# Tuning a minibinder against lysozyme

This site on lysozyme poses a mixed chemical problem. Positively charged arginine and lysine side chains, comfortable in water, share the surface with a polar glutamine and a greasier patch of tyrosine, proline and isoleucine. Our 83-residue helical minibinder has to accommodate them all.

The target sequence: MIDKMLKQDEGYKTKVYWDTEGYPTIGIGHLIMRVRTKDMKVICKELSSQVGRSITDGIITDSEAQALFAKDLQVVQSSINRHQKLYPVYNSLDNVRRNALENMVFQLGANGVAGFPSMLKALISKDWEGAKRHGLDSLWAKQTPNRAKKVTEVLRSGSLAGYGL

The starting binder: SLIQRLIAGYEPLFEASERRLDALDAEEQRYEARIAAGEDVEGNRRALAETDAIFQPENPYAVGLFMTIVLLELEYERRQAAQ

Co-folded model of the target and the binder:
Amino acid sequence: MIDKMLKQDEGYKTKVYWDTEGYPTIGIGHLIMRVRTKDMKVICKELSSQVGRSITDGIITDSEAQALFAKDLQVVQSSINRHQKLYPVYNSLDNVRRNALENMVFQLGANGVAGFPSMLKALISKDWEGAKRHGLDSLWAKQTPNRAKKVTEVLRSGSLAGYGL
Amino acid sequence: SLIQRLIAGYEPLFEASERRLDALDAEEQRYEARIAAGEDVEGNRRALAETDAIFQPENPYAVGLFMTIVLLELEYERRQAAQ
Repeated sequence: MIDKMLKQDEGYKTKVYWDTEGYPTIGIGHLIMRVRTKDMKVICKELSSQVGRSITDGIITDSEAQALFAKDLQVVQSSINRHQKLYPVYNSLDNVRRNALENMVFQLGANGVAGFPSMLKALISKDWEGAKRHGLDSLWAKQTPNRAKKVTEVLRSGSLAGYGL
Repeated sequence: SLIQRLIAGYEPLFEASERRLDALDAEEQRYEARIAAGEDVEGNRRALAETDAIFQPENPYAVGLFMTIVLLELEYERRQAAQ
């Protein structure tokens, strides 16, 4: 389910592209390297290391994109589990609301999501309407309003219906 | 209030533990990068294991402090709303 959420929010491409910040990206929002470069030789060398085969054309298979996503999700989940302000909230949540928190961490990083203390406190107390309200009262919601509305509605409702899932 | 004084007592303990855990995370990231680069792989794997051995018991202590503070804040807010 989280892969289908993030395909909608991040997009899905099996060929190297550059995100809005100019960073080389592939698959389900997978950041190849945090360097603004268009040098395909450098990018493909890094991508080859990550995928575990020689890649020279900047193209991966669907299976390879899913494998990169599985690794990225493990990193997201590990960063949540190691974060003192996220772990107790995440552990208290149902699976659907955990997916919403994972979506936020994928976009903002664990430290970024930890910067929503009123939202996290609302989640701890099961104040679902408050969680949506506090999540939307943010620079995040101003910069990516459609994504923020979809993700905070999952926090409010406990349902992926807004994603058609 | 007593709740506010308890929060003020717990906050520096949490912040100190948070700083220690952040430093351990930064060390682990450096060891992982060196292993990935093939630099002193055996030595860096040992350092990673030693760092994790410190992190694992410290983390639940910090989580407990954080949740104590949050629950006190929620109780304080509840009492303020009842006035």

All structures here, and all verdicts on whether a swap helps, hurts or leaves binding alone, are computed rather than measured. Each step changes the binder, building on the best design so far and being compared with it.

1. What does E27R do in the binder's first helix? It is predicted to weaken binding sharply. E27 has no lasting contact with the target, yet with arginine there the binder cannot be placed reliably. The contacts do not explain why.

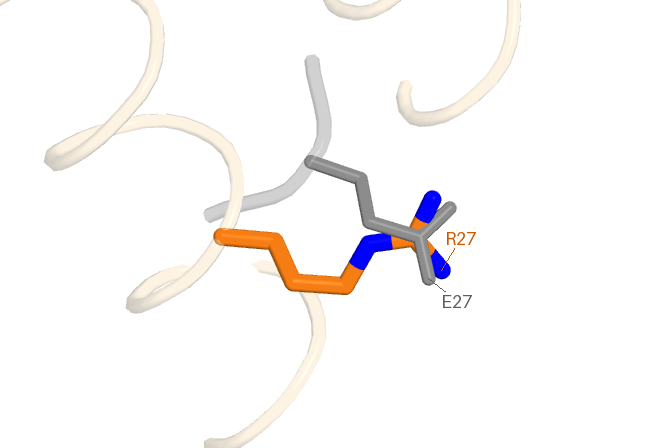
E27R, with no target residue near enough to draw; close-ups show old side chains in gray, new ones in orange and target residues in blue. Dashes in these pictures mark polar contacts in a single prediction; the description keeps to bonds found in a majority of the models.

2. How about D25S with L74F? Predicted binding is far weaker, and the docking becomes uncertain. Serine cannot replace D25's salt bridge to the target's R82, while phenylalanine may be too bulky where L74 rests against the target's K121 and S125. Either could be responsible.

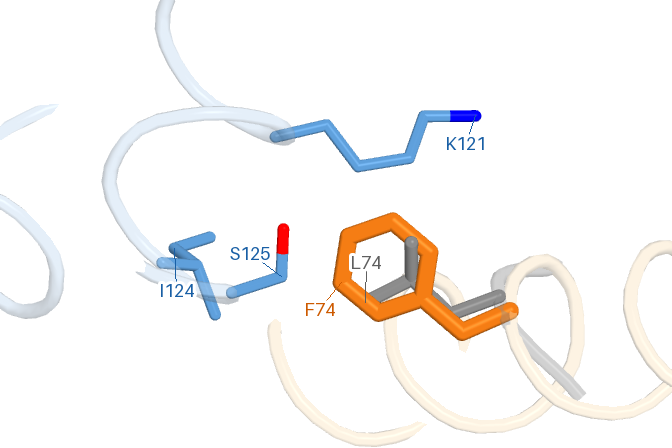
L74F, overlaid on the earlier pose, with target K121, I124 and S125.

3. What happens with E28L and F55D? Together they are expected to weaken binding greatly, leaving no dependable arrangement. E28 pairs its charge with the target's R82, and F55 lies against that same arginine. The acidic and greasy roles appear not to be interchangeable.

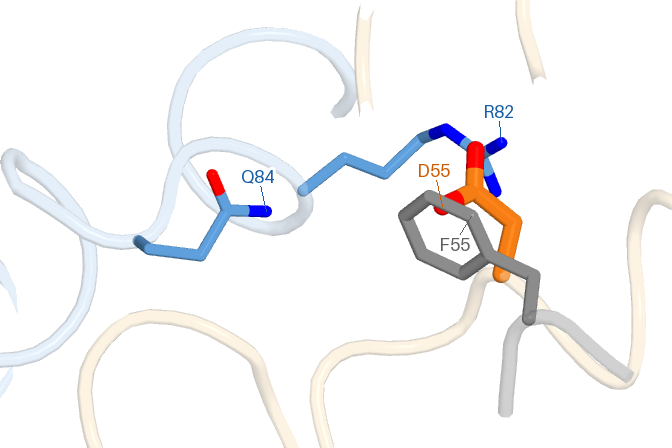
F55D, overlaid on the earlier pose, with target R82 and Q84.

4. How do D25E and M67Y fare? Modelled binding weakens severely, with no clear placement. Glutamate keeps the charge facing the target's R82 but lengthens its reach. Tyrosine puts a rigid ring where flexible M67 fits against the target's P88 and I124. Either change of shape may be the trouble.

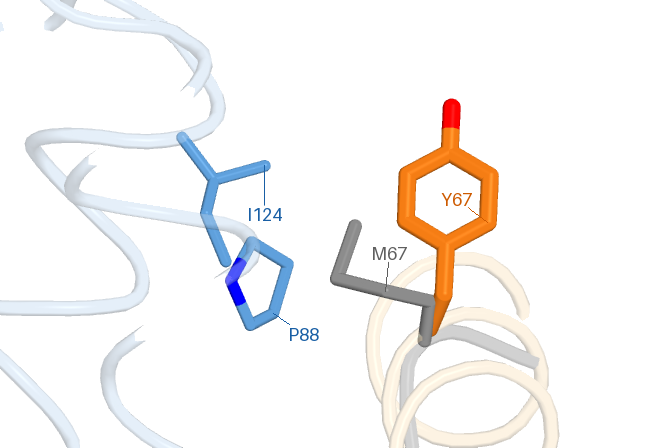
M67Y, overlaid on the earlier pose, with target P88 and I124.

5. And E73Y, in the second helix? This swap is predicted to weaken binding greatly, and the complex becomes uncertain. Tyrosine cannot form E73's salt bridge to the target's K121, so the lost charge is a likely cause, though added bulk may contribute.

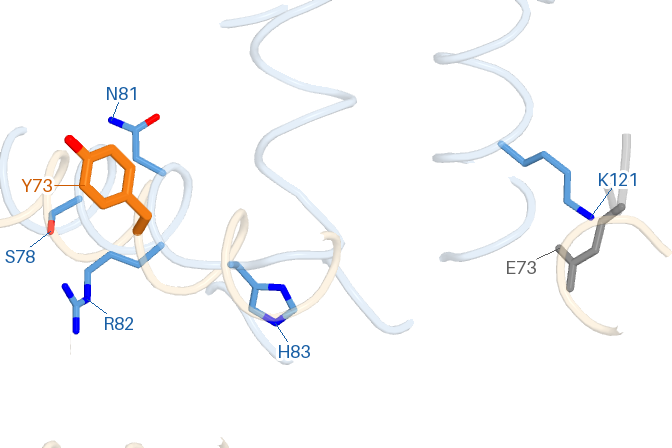
E73Y, overlaid on the earlier pose, with target S78, N81, R82, H83 and K121.

6. What comes of E32A? It strengthens predicted binding and is carried forward. Neither glutamate nor alanine at this first-helix position touches the target consistently. Alanine favors helices and might steady the fold, but the contacts offer no explanation.

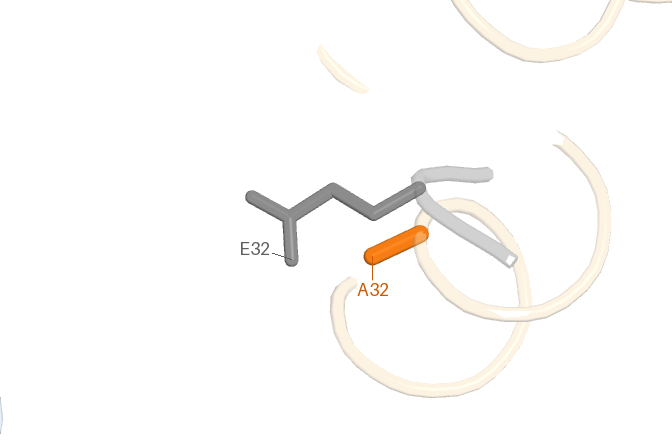
E32A, with no target residue near enough to draw.

7. What about E28I alongside Y31L? Binding is computed to be much weaker, with no trustworthy docking. Y31 has no regular target partner, whereas E28 forms a salt bridge with the target's R82. As in step 3, losing that acid is a suspect, but neither step isolates it.

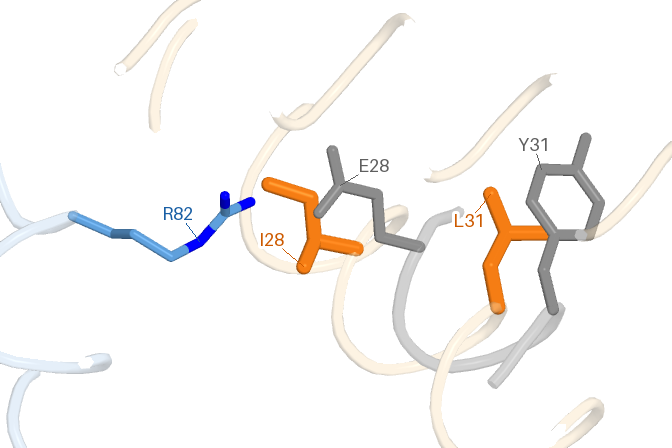
E28I and Y31L, overlaid on the earlier pose, with target R82.

8. Where do V63G and F66Y lead? The pair is predicted to weaken binding. V63 nestles against the target's Q84, Y87 and P88, which glycine only grazes. Y66 keeps the phenylalanine's contact with target K85 but loses P88. New hydrogen bonds, from binder N59 to the target's N81 backbone and from the binder's P60 backbone to target Y87, apparently fail to compensate.

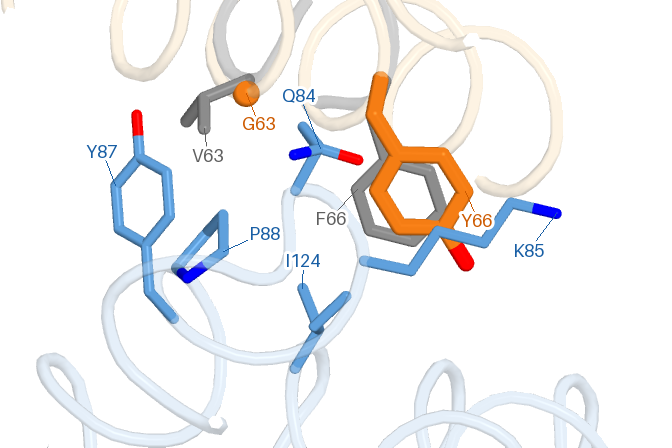
V63G and F66Y with target Q84, K85, Y87, P88 and I124.

9. What is the effect of V70I? Predicted binding weakens sharply. V70 sits against the target's K121 and I124; isoleucine keeps only K121, and the binder shifts position. This suggests a snug spot with little room for even one more carbon.

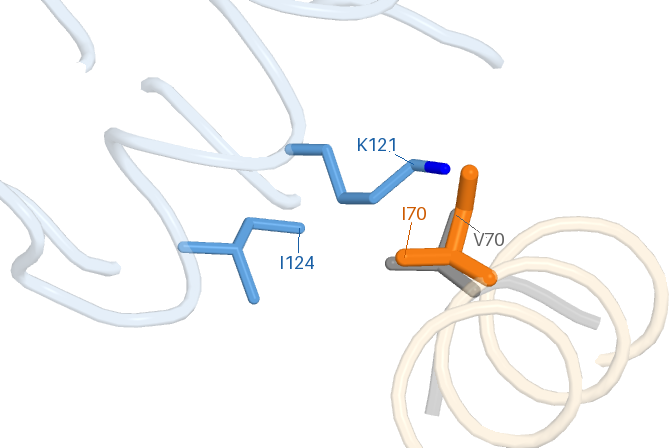
V70I with target K121 and I124.

10. Does L2R make a difference? Expected binding stays about the same, and the swap is not kept. Neither side chain engages the target from this end of the first helix. Elsewhere, binder E18 gains a hydrogen bond to target Q84, without evident benefit.

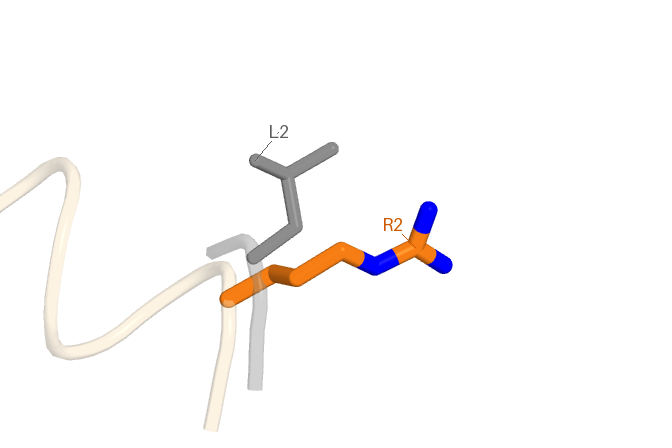
L2R, with no target residue near enough to draw.

11. How does E27R behave with A32 in place? Again it is predicted to weaken binding greatly, and the binder's placement is unreliable. E27 still has no steady target contact to lose, so the cause remains unclear.

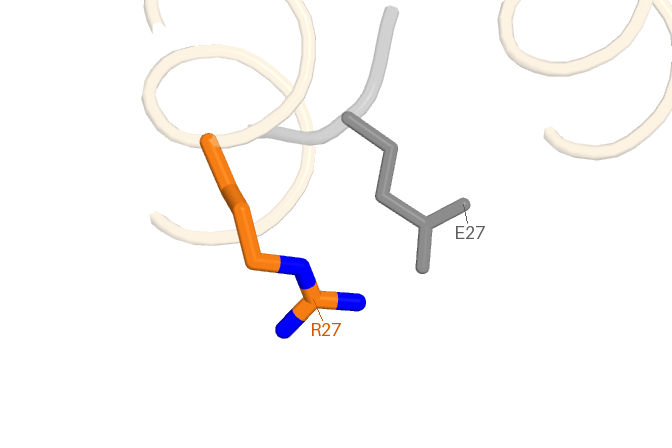
E27R, overlaid on the earlier pose, with no target residue in drawing range.

12. What does P60R bring? Modelled binding strengthens, so R60 joins A32 in the best design so far. Neither residue holds a target contact, but replacing proline may relax the second helix. Binder E18 gains a hydrogen bond to target Q84, although step 10 suggests that this alone is not enough.

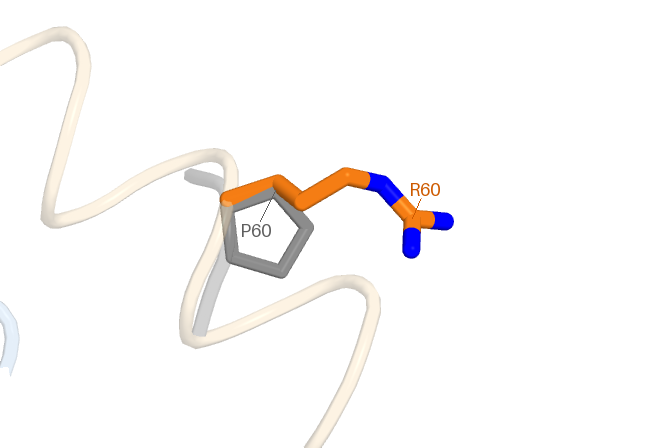
P60R, with no target residue near enough to draw.

13. What if A62S accompanies E73A? A large weakening is predicted, with no settled docking. Serine adds a hydroxyl where A62 meets the target's Q84, and alanine removes the acid paired with target K121. Step 5 points toward the lost salt bridge, though serine may share the blame.

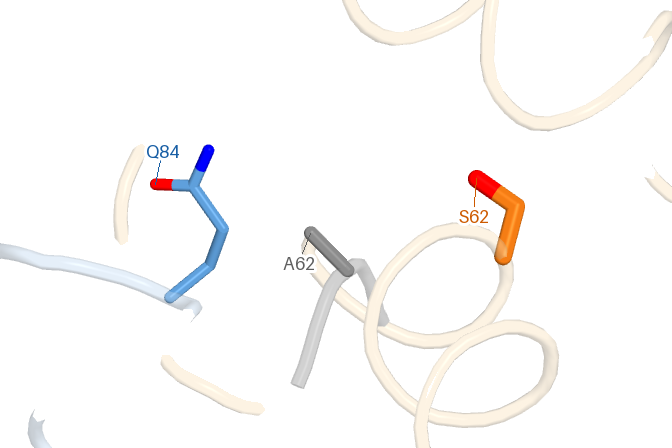
A62S, overlaid on the earlier pose, with target Q84.

14. How does the binder respond to L21K and N59T? Its computed binding becomes far weaker and its position uncertain. L21 leans on the target's Q84, and lysine there may be repelled by the target's R82 and K85. N59 only brushes target residues N81 through Q84, but threonine's branched shape could also interfere.

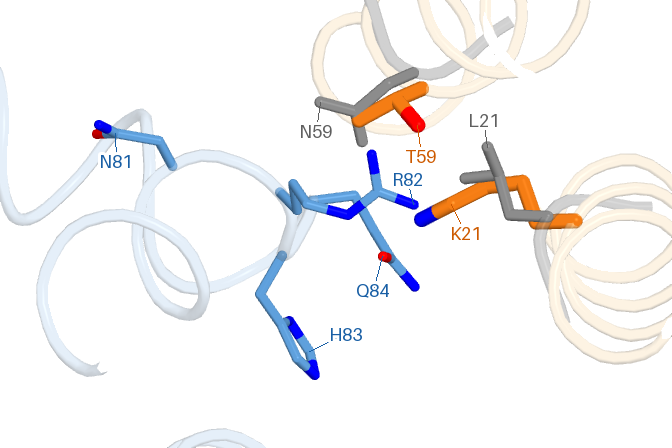
N59T and L21K, overlaid on the earlier pose, with target N81, R82, H83 and Q84.

15. What follows from V63T? Predicted binding is essentially unchanged, and valine stays. Threonine retains the contact with target P88 while giving up close packing against Q84 and Y87. Its valine-like size and shape may be enough here.

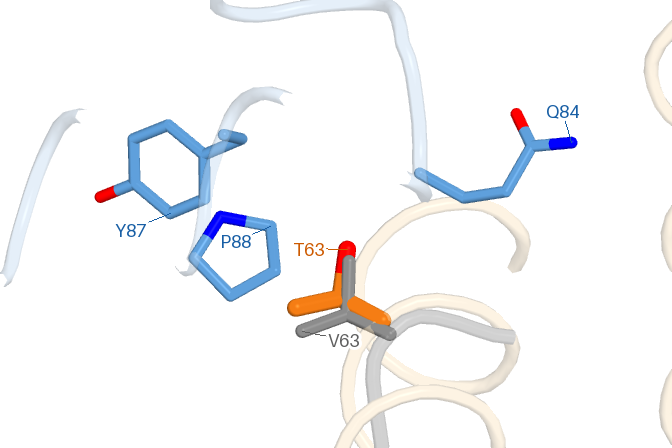
V63T with target Q84, Y87 and P88.

16. What about E27R combined with N59L? The combination is predicted to strengthen binding, and both swaps are kept. Where asparagine skims the surface, leucine settles against the target's R82 and Q84, and binder E18 now presses on Q84 too. R27 has no lasting target contact. Leucine's packing is the likelier source of the gain, given steps 1 and 11, but neither swap is tested alone in this design.

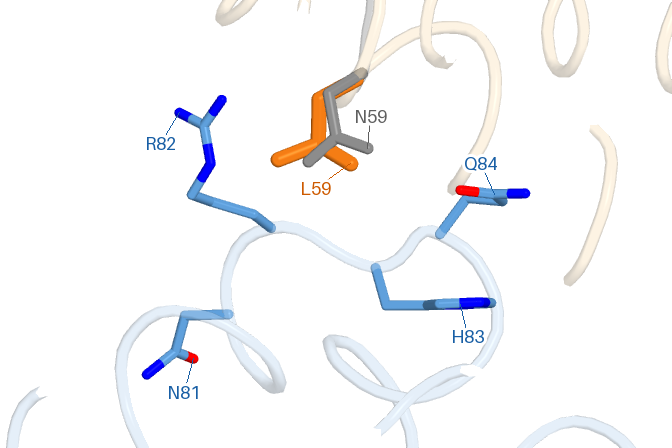
N59L with target N81, R82, H83 and Q84.

17. How does V63E fare? It weakens predicted binding and is dropped. Glutamate still lies against the target's Y87 and P88 but loses Q84. Since threonine loses that contact harmlessly, the more plausible cost is placing a charge against a largely nonpolar patch.

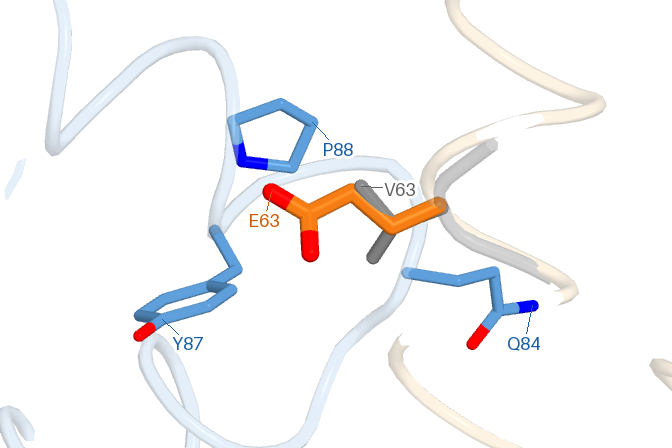
V63E with target Q84, Y87 and P88.

The best design overall carries E27R, E32A, N59L and P60R. It is predicted to bind far more strongly than the starting binder, and its interface is modelled with confidence.

The final sequence: SLIQRLIAGYEPLFEASERRLDALDAREQRYAARIAAGEDVEGNRRALAETDAIFQPELRYAVGLFMTIVLLELEYERRQAAQ

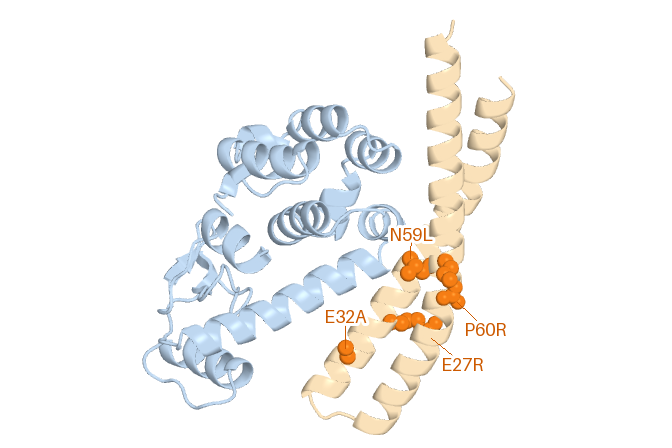
The final complex, with the target pale blue, the binder pale orange and the changed side chains as orange spheres.

What does this target want? The predictions favor acids facing its positive charges: binder D25, E28 and D52 around target R82, binder E18 at target K85, and binder E73 and E77 at target K121. E73 has the most direct support, while E18, D52 and E77 are never varied.

They also favor closely fitted nonpolar side chains. The binder's F14, L21, F55, L59 and A62 cover the target's R82, Q84 and K85, whose carbon stems offer packing surface despite their polar tips. Binder V63, F66 and M67 gather around target P88, while binder V70 and L74 meet the target helix bearing K121, I124 and S125. Away from these contacts, the models prefer A32 and R60 in the binder, for uncertain reasons.

In the binder, the predictions argue against removing interface acids, enlarging V70, putting an acid at position 63 (where threonine is tolerated) or introducing E27R by itself. Warnings against lysine at 21 and aromatic rings at 67 or 74 are more tentative, because each is tried only alongside another swap.